The target was the Na+-translocating membrane potential-generating system MpsC domain-containing protein from Carnobacterium.

Target sequence: MNEERETAQKILQELVGYFLENGCEETQMNLTVNGEGIWLELEGLVPRKPGNLENLKTLLEVKRQPEMDDYYEHLMGMHREQEDYSLVGMLVDSAEITCQEGLLNIRIYRENLY

Starting minibinder sequence: DEELEEELKSAQKSIKNTSSVYNDILAIFKEKDPEKYEKYKEIFDANLKKLIEQKNEAAKKVEEAQ

In silico complex, binder last:
Amino acid sequence: MNEERETAQKILQELVGYFLENGCEETQMNLTVNGEGIWLELEGLVPRKPGNLENLKTLLEVKRQPEMDDYYEHLMGMHREQEDYSLVGMLVDSAEITCQEGLLNIRIYRENLY
Amino acid sequence: DEELEEELKSAQKSIKNTSSVYNDILAIFKEKDPEKYEKYKEIFDANLKKLIEQKNEAAKKVEEAQ
């Protein structure tokens, strides 16, 4: 359970970074962490559709490999590049990303398998 | 235009960063668990191919906009 709380914090940190990098000044978030999983939703207005949105979708849609969880969490601390979301994508079971009329919304889900 | 070139640059950066992450993981498995190395190399190669295809599509969009 402690590892799932830490994982949720790392995912949140990376995704908030995406909103801030794209000019979002106010982000609303809902985070649920319990014995069944992690649900995270971030939403905020951005001045224009991010140019790297399609890249983010591709990285977050990478299939999760649960047996890799311990390695991915370590690797998030080793990689300093703030724009690499491939590690986040390998930690989550699903992600939904929309940006309609400047309203950026990202929803992710990670099942607790432990 | 500028948005298309940013998409291409982001795709190129993602390939580099993702490949670096994958190589670090594979190095661990090559030393400690060769069966996992072979399994994950195949999975990682497939994931990288998807990113390369996205980069090629972004590059095509930039070329077509000129």

All structures and binding effects below were computed, and none has been tested by experiment.

## Mutant 1: S10V and A11I

With S10V and A11I in the binder's first helix, computed binding stayed about level. V10 rested against target N52 as serine had, and I11, like alanine, only grazed target N55. The added hydrocarbon found no new partner among these polar residues. The starting design remained the incumbent.

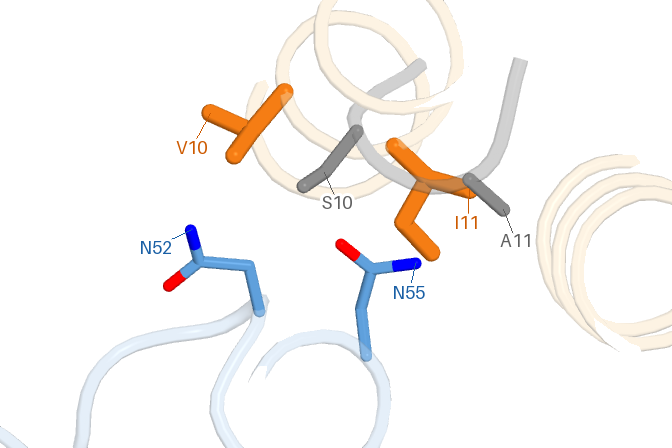
S10V and A11I beside target N52 and N55, with old side chains in gray, new ones in orange and target residues in blue. Each close-up shows one of several predicted models, with close polar atoms joined by dashes; the discussion ignores those that don't recur across predictions.

## Mutant 2: V21T and Y40F

The modelled interface improved with V21T in the first helix and Y40F in the second. V21 had leaned on target L87; threonine, similar in shape but carrying a hydroxyl, kept that contact and hydrogen-bonded to target D84. F40 gave up tyrosine's hydrogen bond to target E67 but still lay against target Q65, E67 and M68. Elsewhere, binder S14 lost its hydrogen bond to target N55.

The bond to D84 was a plausible source of the gain, although the mutations were not tested separately. Both were carried forward.

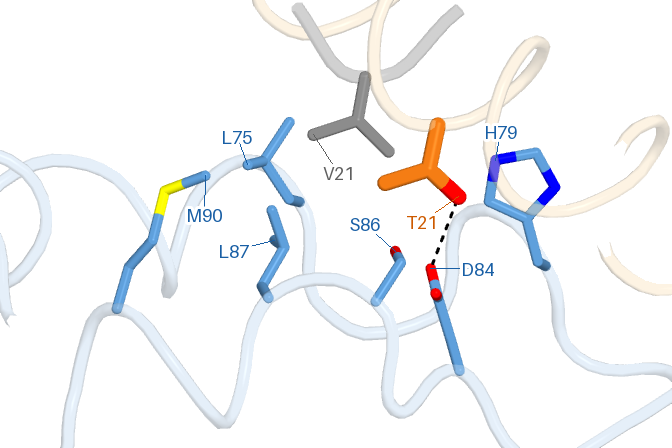
V21T among target L75, H79, D84, S86, L87 and M90.

## Mutant 3: S10L and K13E

Combining S10L and K13E made little difference to computed binding. Leucine extended position 10's reach from target N52 to G51, while glutamate lost the hydrogen bond from K13 to target Q82 and found no lasting replacement. The effects may have cancelled, or both may have been small. Neither mutation was kept.

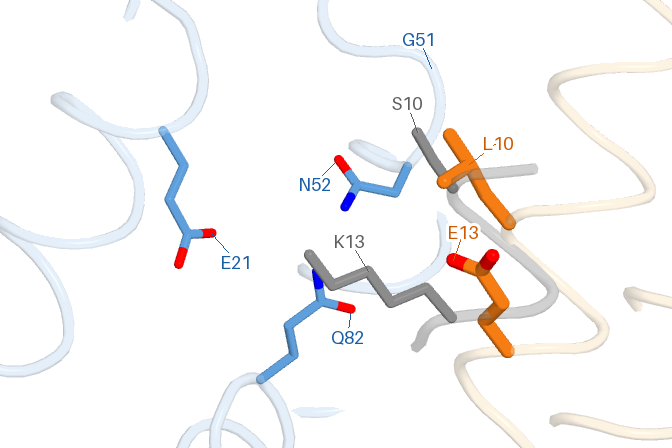
S10L and K13E with target E21, G51, N52 and Q82.

## Mutant 4: T18S and E31K

Computed binding went down with T18S and E31K, both in the first helix. T18 had sat against target S86, whereas serine, a methyl group smaller, only brushed S86 and L59. Position 31 had no persistent target contact with either charge, and binder K36 and K50 lost touch with target E67 and T58, respectively. Looser packing or the charge reversal could have been responsible. The incumbent stood.

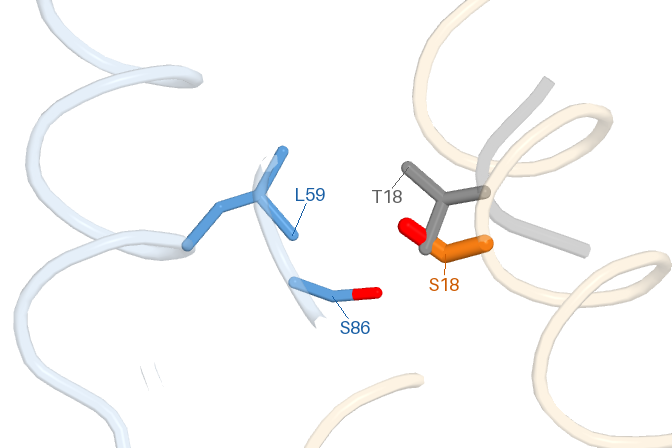
T18S near target L59 and S86.

## Mutant 5: S14F and I28R

The modelled interface deteriorated on introducing S14F and I28R. S14 had contacted target N55, and the phenyl ring spread across target N52, N55, L56, L59 and Y85. R28 lay along target Y71 and H74 and hydrogen-bonded to H74, where isoleucine had made only glancing contact.

Meanwhile, binder D24 and K36 lost contacts, and binder Q54 lost its hydrogen bond to the backbone of target E54. The larger side chains may have disturbed the fit elsewhere, and both were discarded.

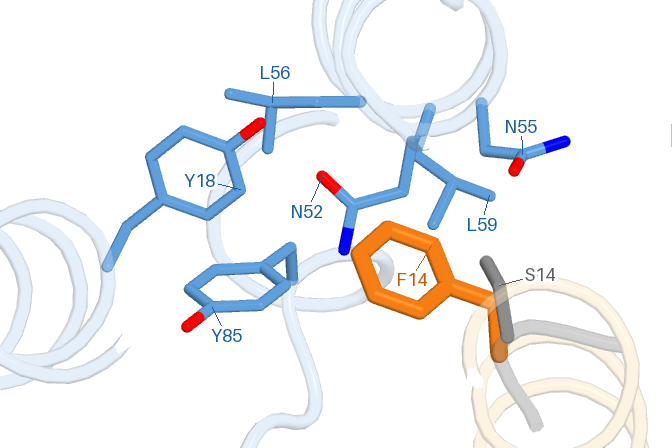
S14F among target Y18, N52, N55, L56, L59 and Y85.

## Mutant 6: A11H and I43L

A11H, paired with I43L in the second helix, lowered computed binding. Histidine met and hydrogen-bonded to target N55, which alanine had scarcely reached, and L43 settled against target Q65 more fully than isoleucine had. Binder Q54 again lost its bond to the target E54 backbone, but the otherwise favorable-looking contacts did not readily explain the decline. The pair was dropped.

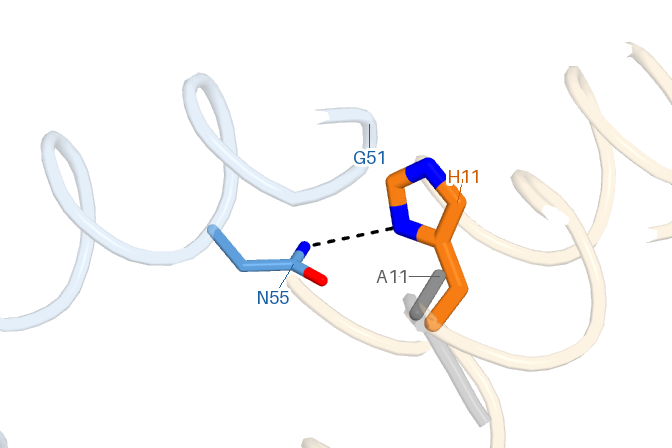
A11H beside target G51 and N55.

## Mutant 7: S14V

On its own, S14V made the modelled interface deteriorate. Valine touched target N55 as serine had. Binder K13 gained a salt bridge to target E21, while binder Q54 lost its bond to the target E54 backbone. Taken with S14F, this suggested that a small polar side chain suited the site better than a hydrophobic one; valine's branching is also awkward in a helix. S14 stayed.

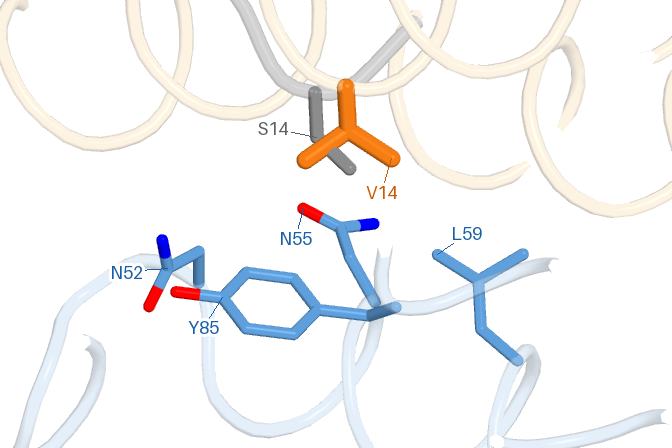
S14V with target N52, N55, L59 and Y85.

## Mutant 8: A11E and L51F

Computed binding fell sharply with A11E and L51F. The binder could no longer be placed reliably on the target, so the new contacts could not be read. In the incumbent, A11 lay at the fringe of target N55, and L51, in the second helix, fitted against target N55, T58 and L59. A charge or a rigid ring might have been hard to accommodate there, but the cause remained unresolved. Neither was retained.

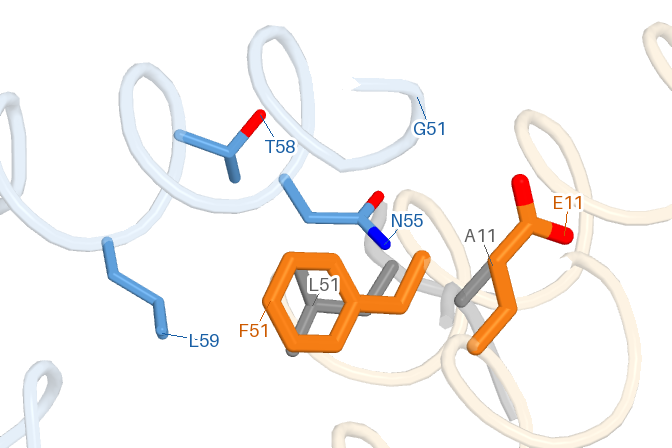
L51F and A11E with target G51, N55, T58 and L59, in an uncertain pose.

## Mutant 9: S20K

S20K left the modelled interface essentially as good as before. Serine in this first-helix position had skimmed target H79, and lysine merely skimmed H79 and Q82. The position appeared peripheral, offering the new charge no firm partner. The incumbent was unchanged.

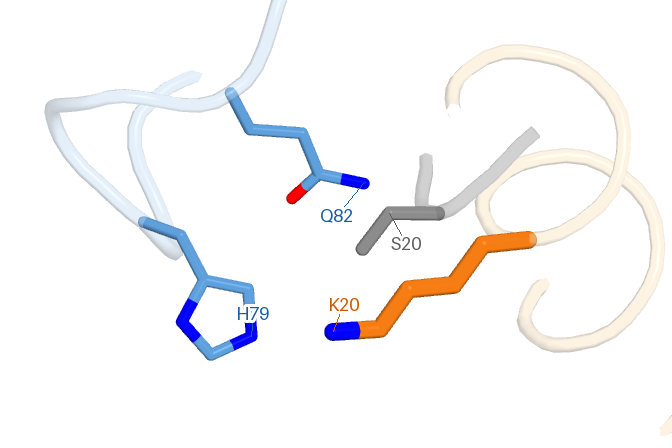
S20K near target H79 and Q82.

## Mutant 10: A11N

Computed binding went up markedly with A11N alone. Where alanine had hardly engaged the target, asparagine hydrogen-bonded to the backbone of target G51 and to N55. Binder S14 also gained hydrogen bonds to target N52 and Y85, although binder Q54 lost its bond to the target E54 backbone.

Asparagine's short amide can both donate and accept hydrogen bonds, and it apparently had the geometry to link the target's G51 loop with the adjoining helix. Histidine had bonded to N55 without bonding to G51. This mutant became the incumbent.

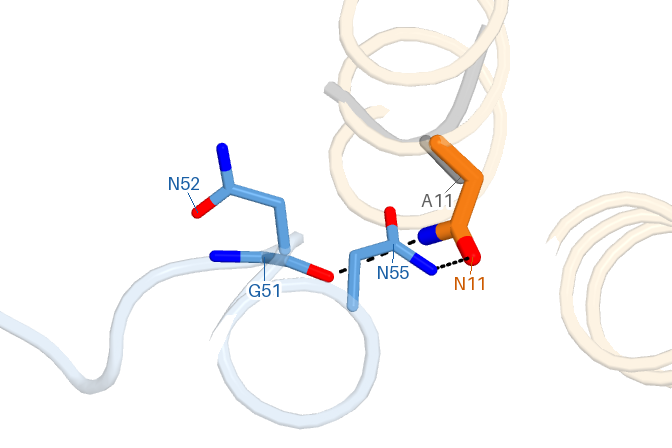
A11N with target G51, N52 and N55.

## Mutant 11: N11S and K39L

N11S together with K39L in the second helix caused a large deterioration of the modelled interface. Serine, probably too short, lost the bonds to target G51 and N55, and binder S14 lost its bonds to target N52 and Y85. Leucine could not replace the salt bridge from K39 to target E67. New contacts elsewhere did not compensate. Since polar links broke at separate sites, the loss could not be apportioned. N11 and K39 were retained.

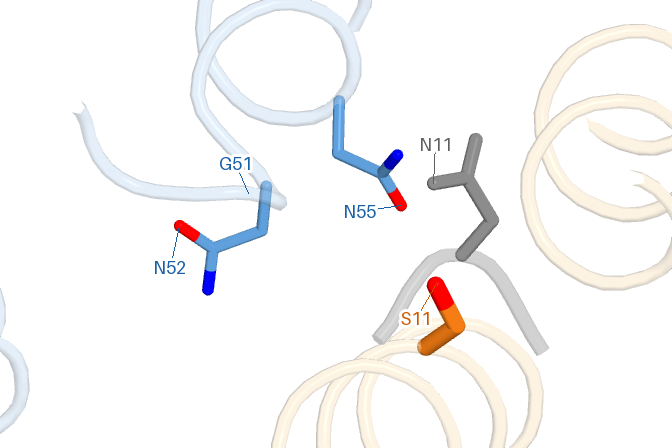
N11S beside target G51, N52 and N55.

## Mutant 12: S10G and T18I

With S10G and T18I, computed binding went down steeply. S10 had nestled against target G51 and N52, while glycine made only faint contact with N52 and N55. I18 kept threonine's contact with target S86 and added L59. Binder E7 lost contact with target G51, and binder N11 lost its bond to that residue's backbone. Glycine may have loosened the helix, or isoleucine may have shifted its seating. Both were set aside.

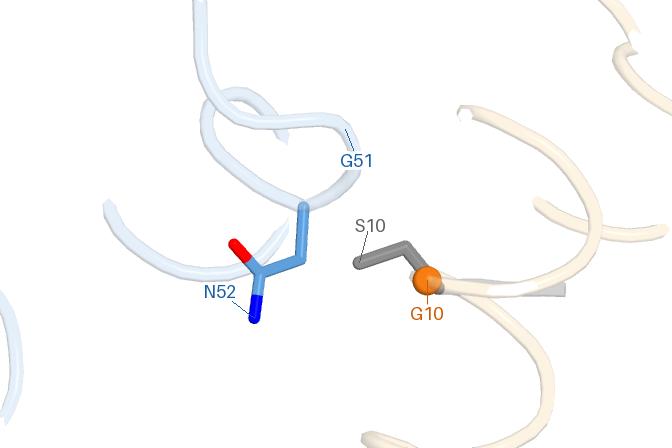
S10G next to target G51 and N52.

## Mutant 13: S10R and K13L

The modelled interface deteriorated greatly under S10R and K13L. Arginine kept serine's contact with target N52 but left G51, forming a hydrogen bond to target N22 and a salt bridge to target E83. L13 touched E83, forfeiting lysine's salt bridge to target E21 and contact with Q82.

Binder N11 lost its bond to the target G51 backbone, and binder S14 lost those to target N52 and Y85. Arginine's new partners seemed a poor exchange for that network, and the incumbent held.

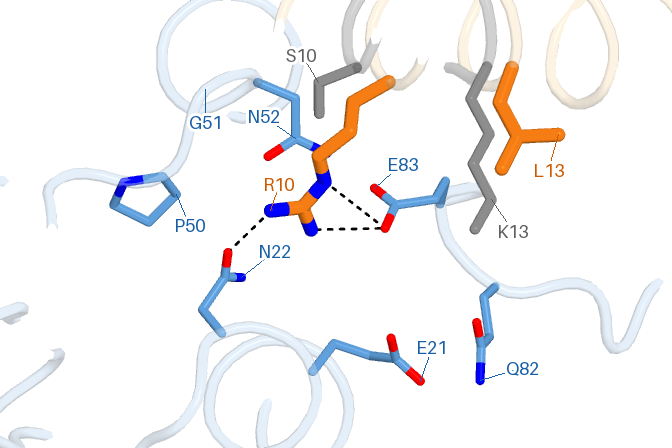
S10R and K13L among target E21, N22, P50, G51, N52, Q82 and E83.

## Mutant 14: F29Y

The single mutation F29Y, late in the first helix, reduced computed binding. Phenylalanine had lain against target M68 and Y71, but tyrosine kept only M68 and gained no hydrogen bond. Binder I28 lost contact with target H74, and binder S14 lost its bond to target Y85. The added hydroxyl probably fitted poorly in this largely hydrophobic patch, so F29 stayed.

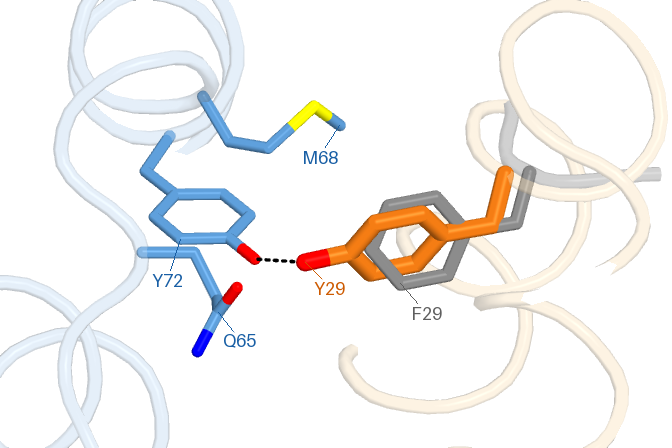
F29Y with target Q65, M68 and Y72, the old binder laid onto the new pose.

## Mutant 15: S10A and N47T

Computed binding went up with S10A and N47T. Alanine preserved serine's contacts with target G51 and N52, and generally favors helices more. In the second helix, T47 rested on target V62, which asparagine had only grazed. Binder I28, F40 and I43 gained contacts with target L75, M90 and Q65, respectively, though binder S14 lost its bond to target Y85 and I28 left H74.

A steadier helix, closer nonpolar packing or both could have accounted for the gain. Both mutations entered the incumbent.

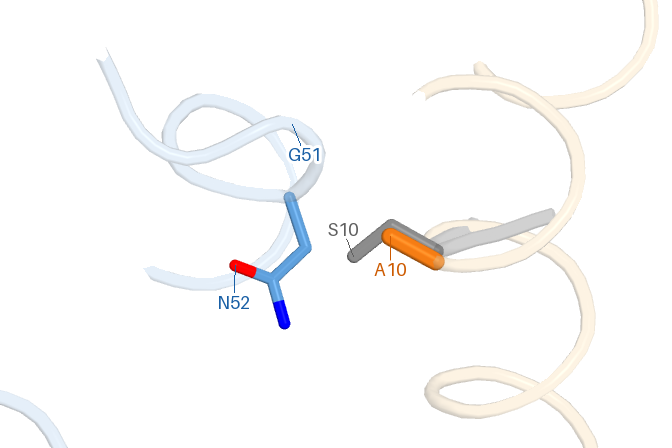
S10A against target G51 and N52.

## Mutant 16: T18S and Y22F

T18S with Y22F produced no clear change in computed binding. S18 replaced threonine's packing against target S86 with a hydrogen bond. F22 kept tyrosine's contact with target L87 and also reached S86, as did binder T21. Serine was thus tolerable in this setting, so its earlier showing alongside E31K did not establish a need for threonine. The incumbent was kept.

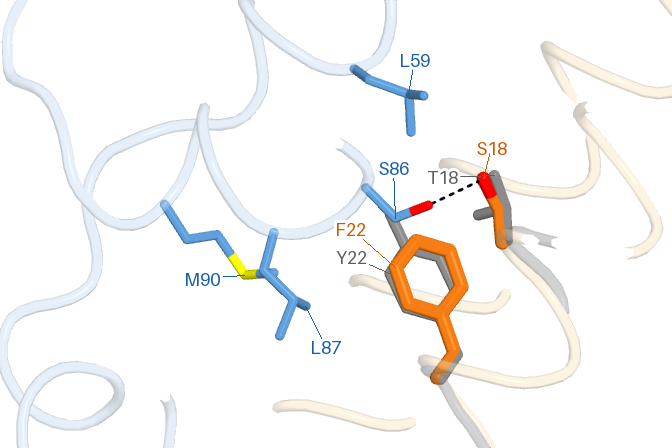
Y22F and T18S with target L59, S86, L87 and M90.

## Mutant 17: Y22F and K36L

The modelled interface deteriorated when Y22F was combined with K36L in the second helix. F22 still met target L87, and L36 kept lysine's contact with target E67 while adding Y71. Binder N11, however, lost its bond to the target G51 backbone. Removing a positive charge beside E67 might have mattered, since Y22F had been tolerated with T18S, but the local contacts did not settle the cause. Neither mutation was adopted.

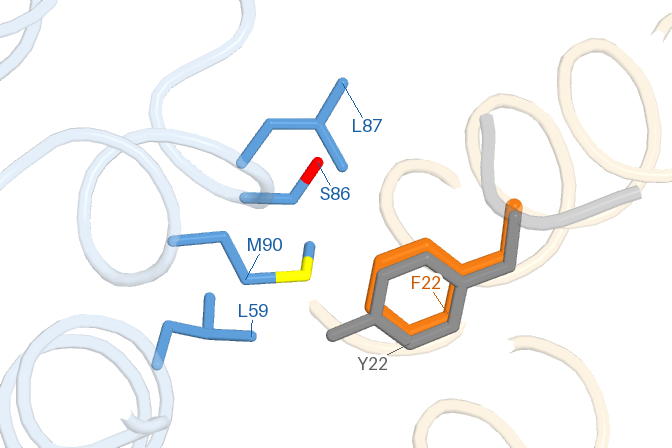
Y22F near target L59, S86, L87 and M90.

## The resulting design

The best design was mutant 15, carrying S10A, A11N, V21T, Y40F and N47T. Its interface was modelled with confidence, and its predicted binding was far better than that of the starting design.

Final sequence: DEELEEELKANQKSIKNTSSTYNDILAIFKEKDPEKYEKFKEIFDATLKKLIEQKNEAAKKVEEAQ

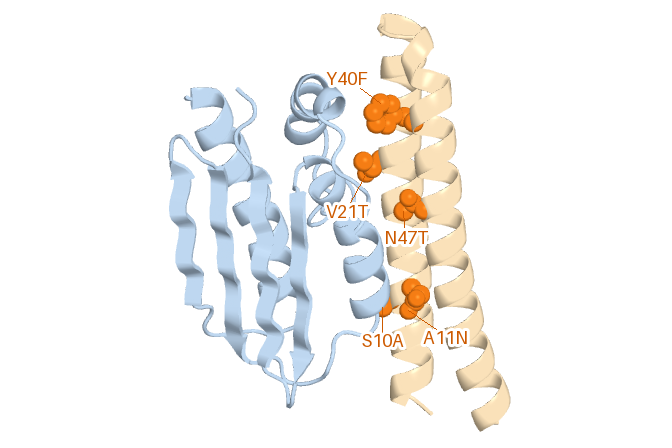
The whole final complex, with the target in pale blue, the binder in pale orange and side chains that differ from the start as orange spheres.

## What the target wants from a binder

The predictions most clearly favored asparagine at binder position 11, bonding to the target G51 backbone and N55. Around it they favored a small, polar S14 facing target N52 and N55, and alanine at position 10, although valine and leucine had been tolerated there in pairs before N11 was introduced.

Farther along, the favored design placed T21's hydroxyl by target D84 and used binder Y22, I25, I28, F29, F40 and F44 to cover the largely hydrophobic surface of target M68, Y71, L75, L87 and M90. Binder T47 and L51 supplied nonpolar contact to target V62 and L59, respectively, and binder Q54 hydrogen-bonded to target N55 and T58. Salt bridges joined binder E6 to target R48 and binder K39 to target E67. Several of these positions were never varied, and T21, F40, A10 and T47 were only introduced in pairs.

The predictions argued directly against valine at binder position 14 and tyrosine at 29. Paired mutants also counselled against glycine or arginine at 10, serine or glutamate at 11, phenylalanine at 14 or 51, and leucine in place of K36 or K39. Overall, the models favored compact side chains that preserved the hydrogen bonds around target G51, N52 and N55 over bulky ones that simply touched more of the target.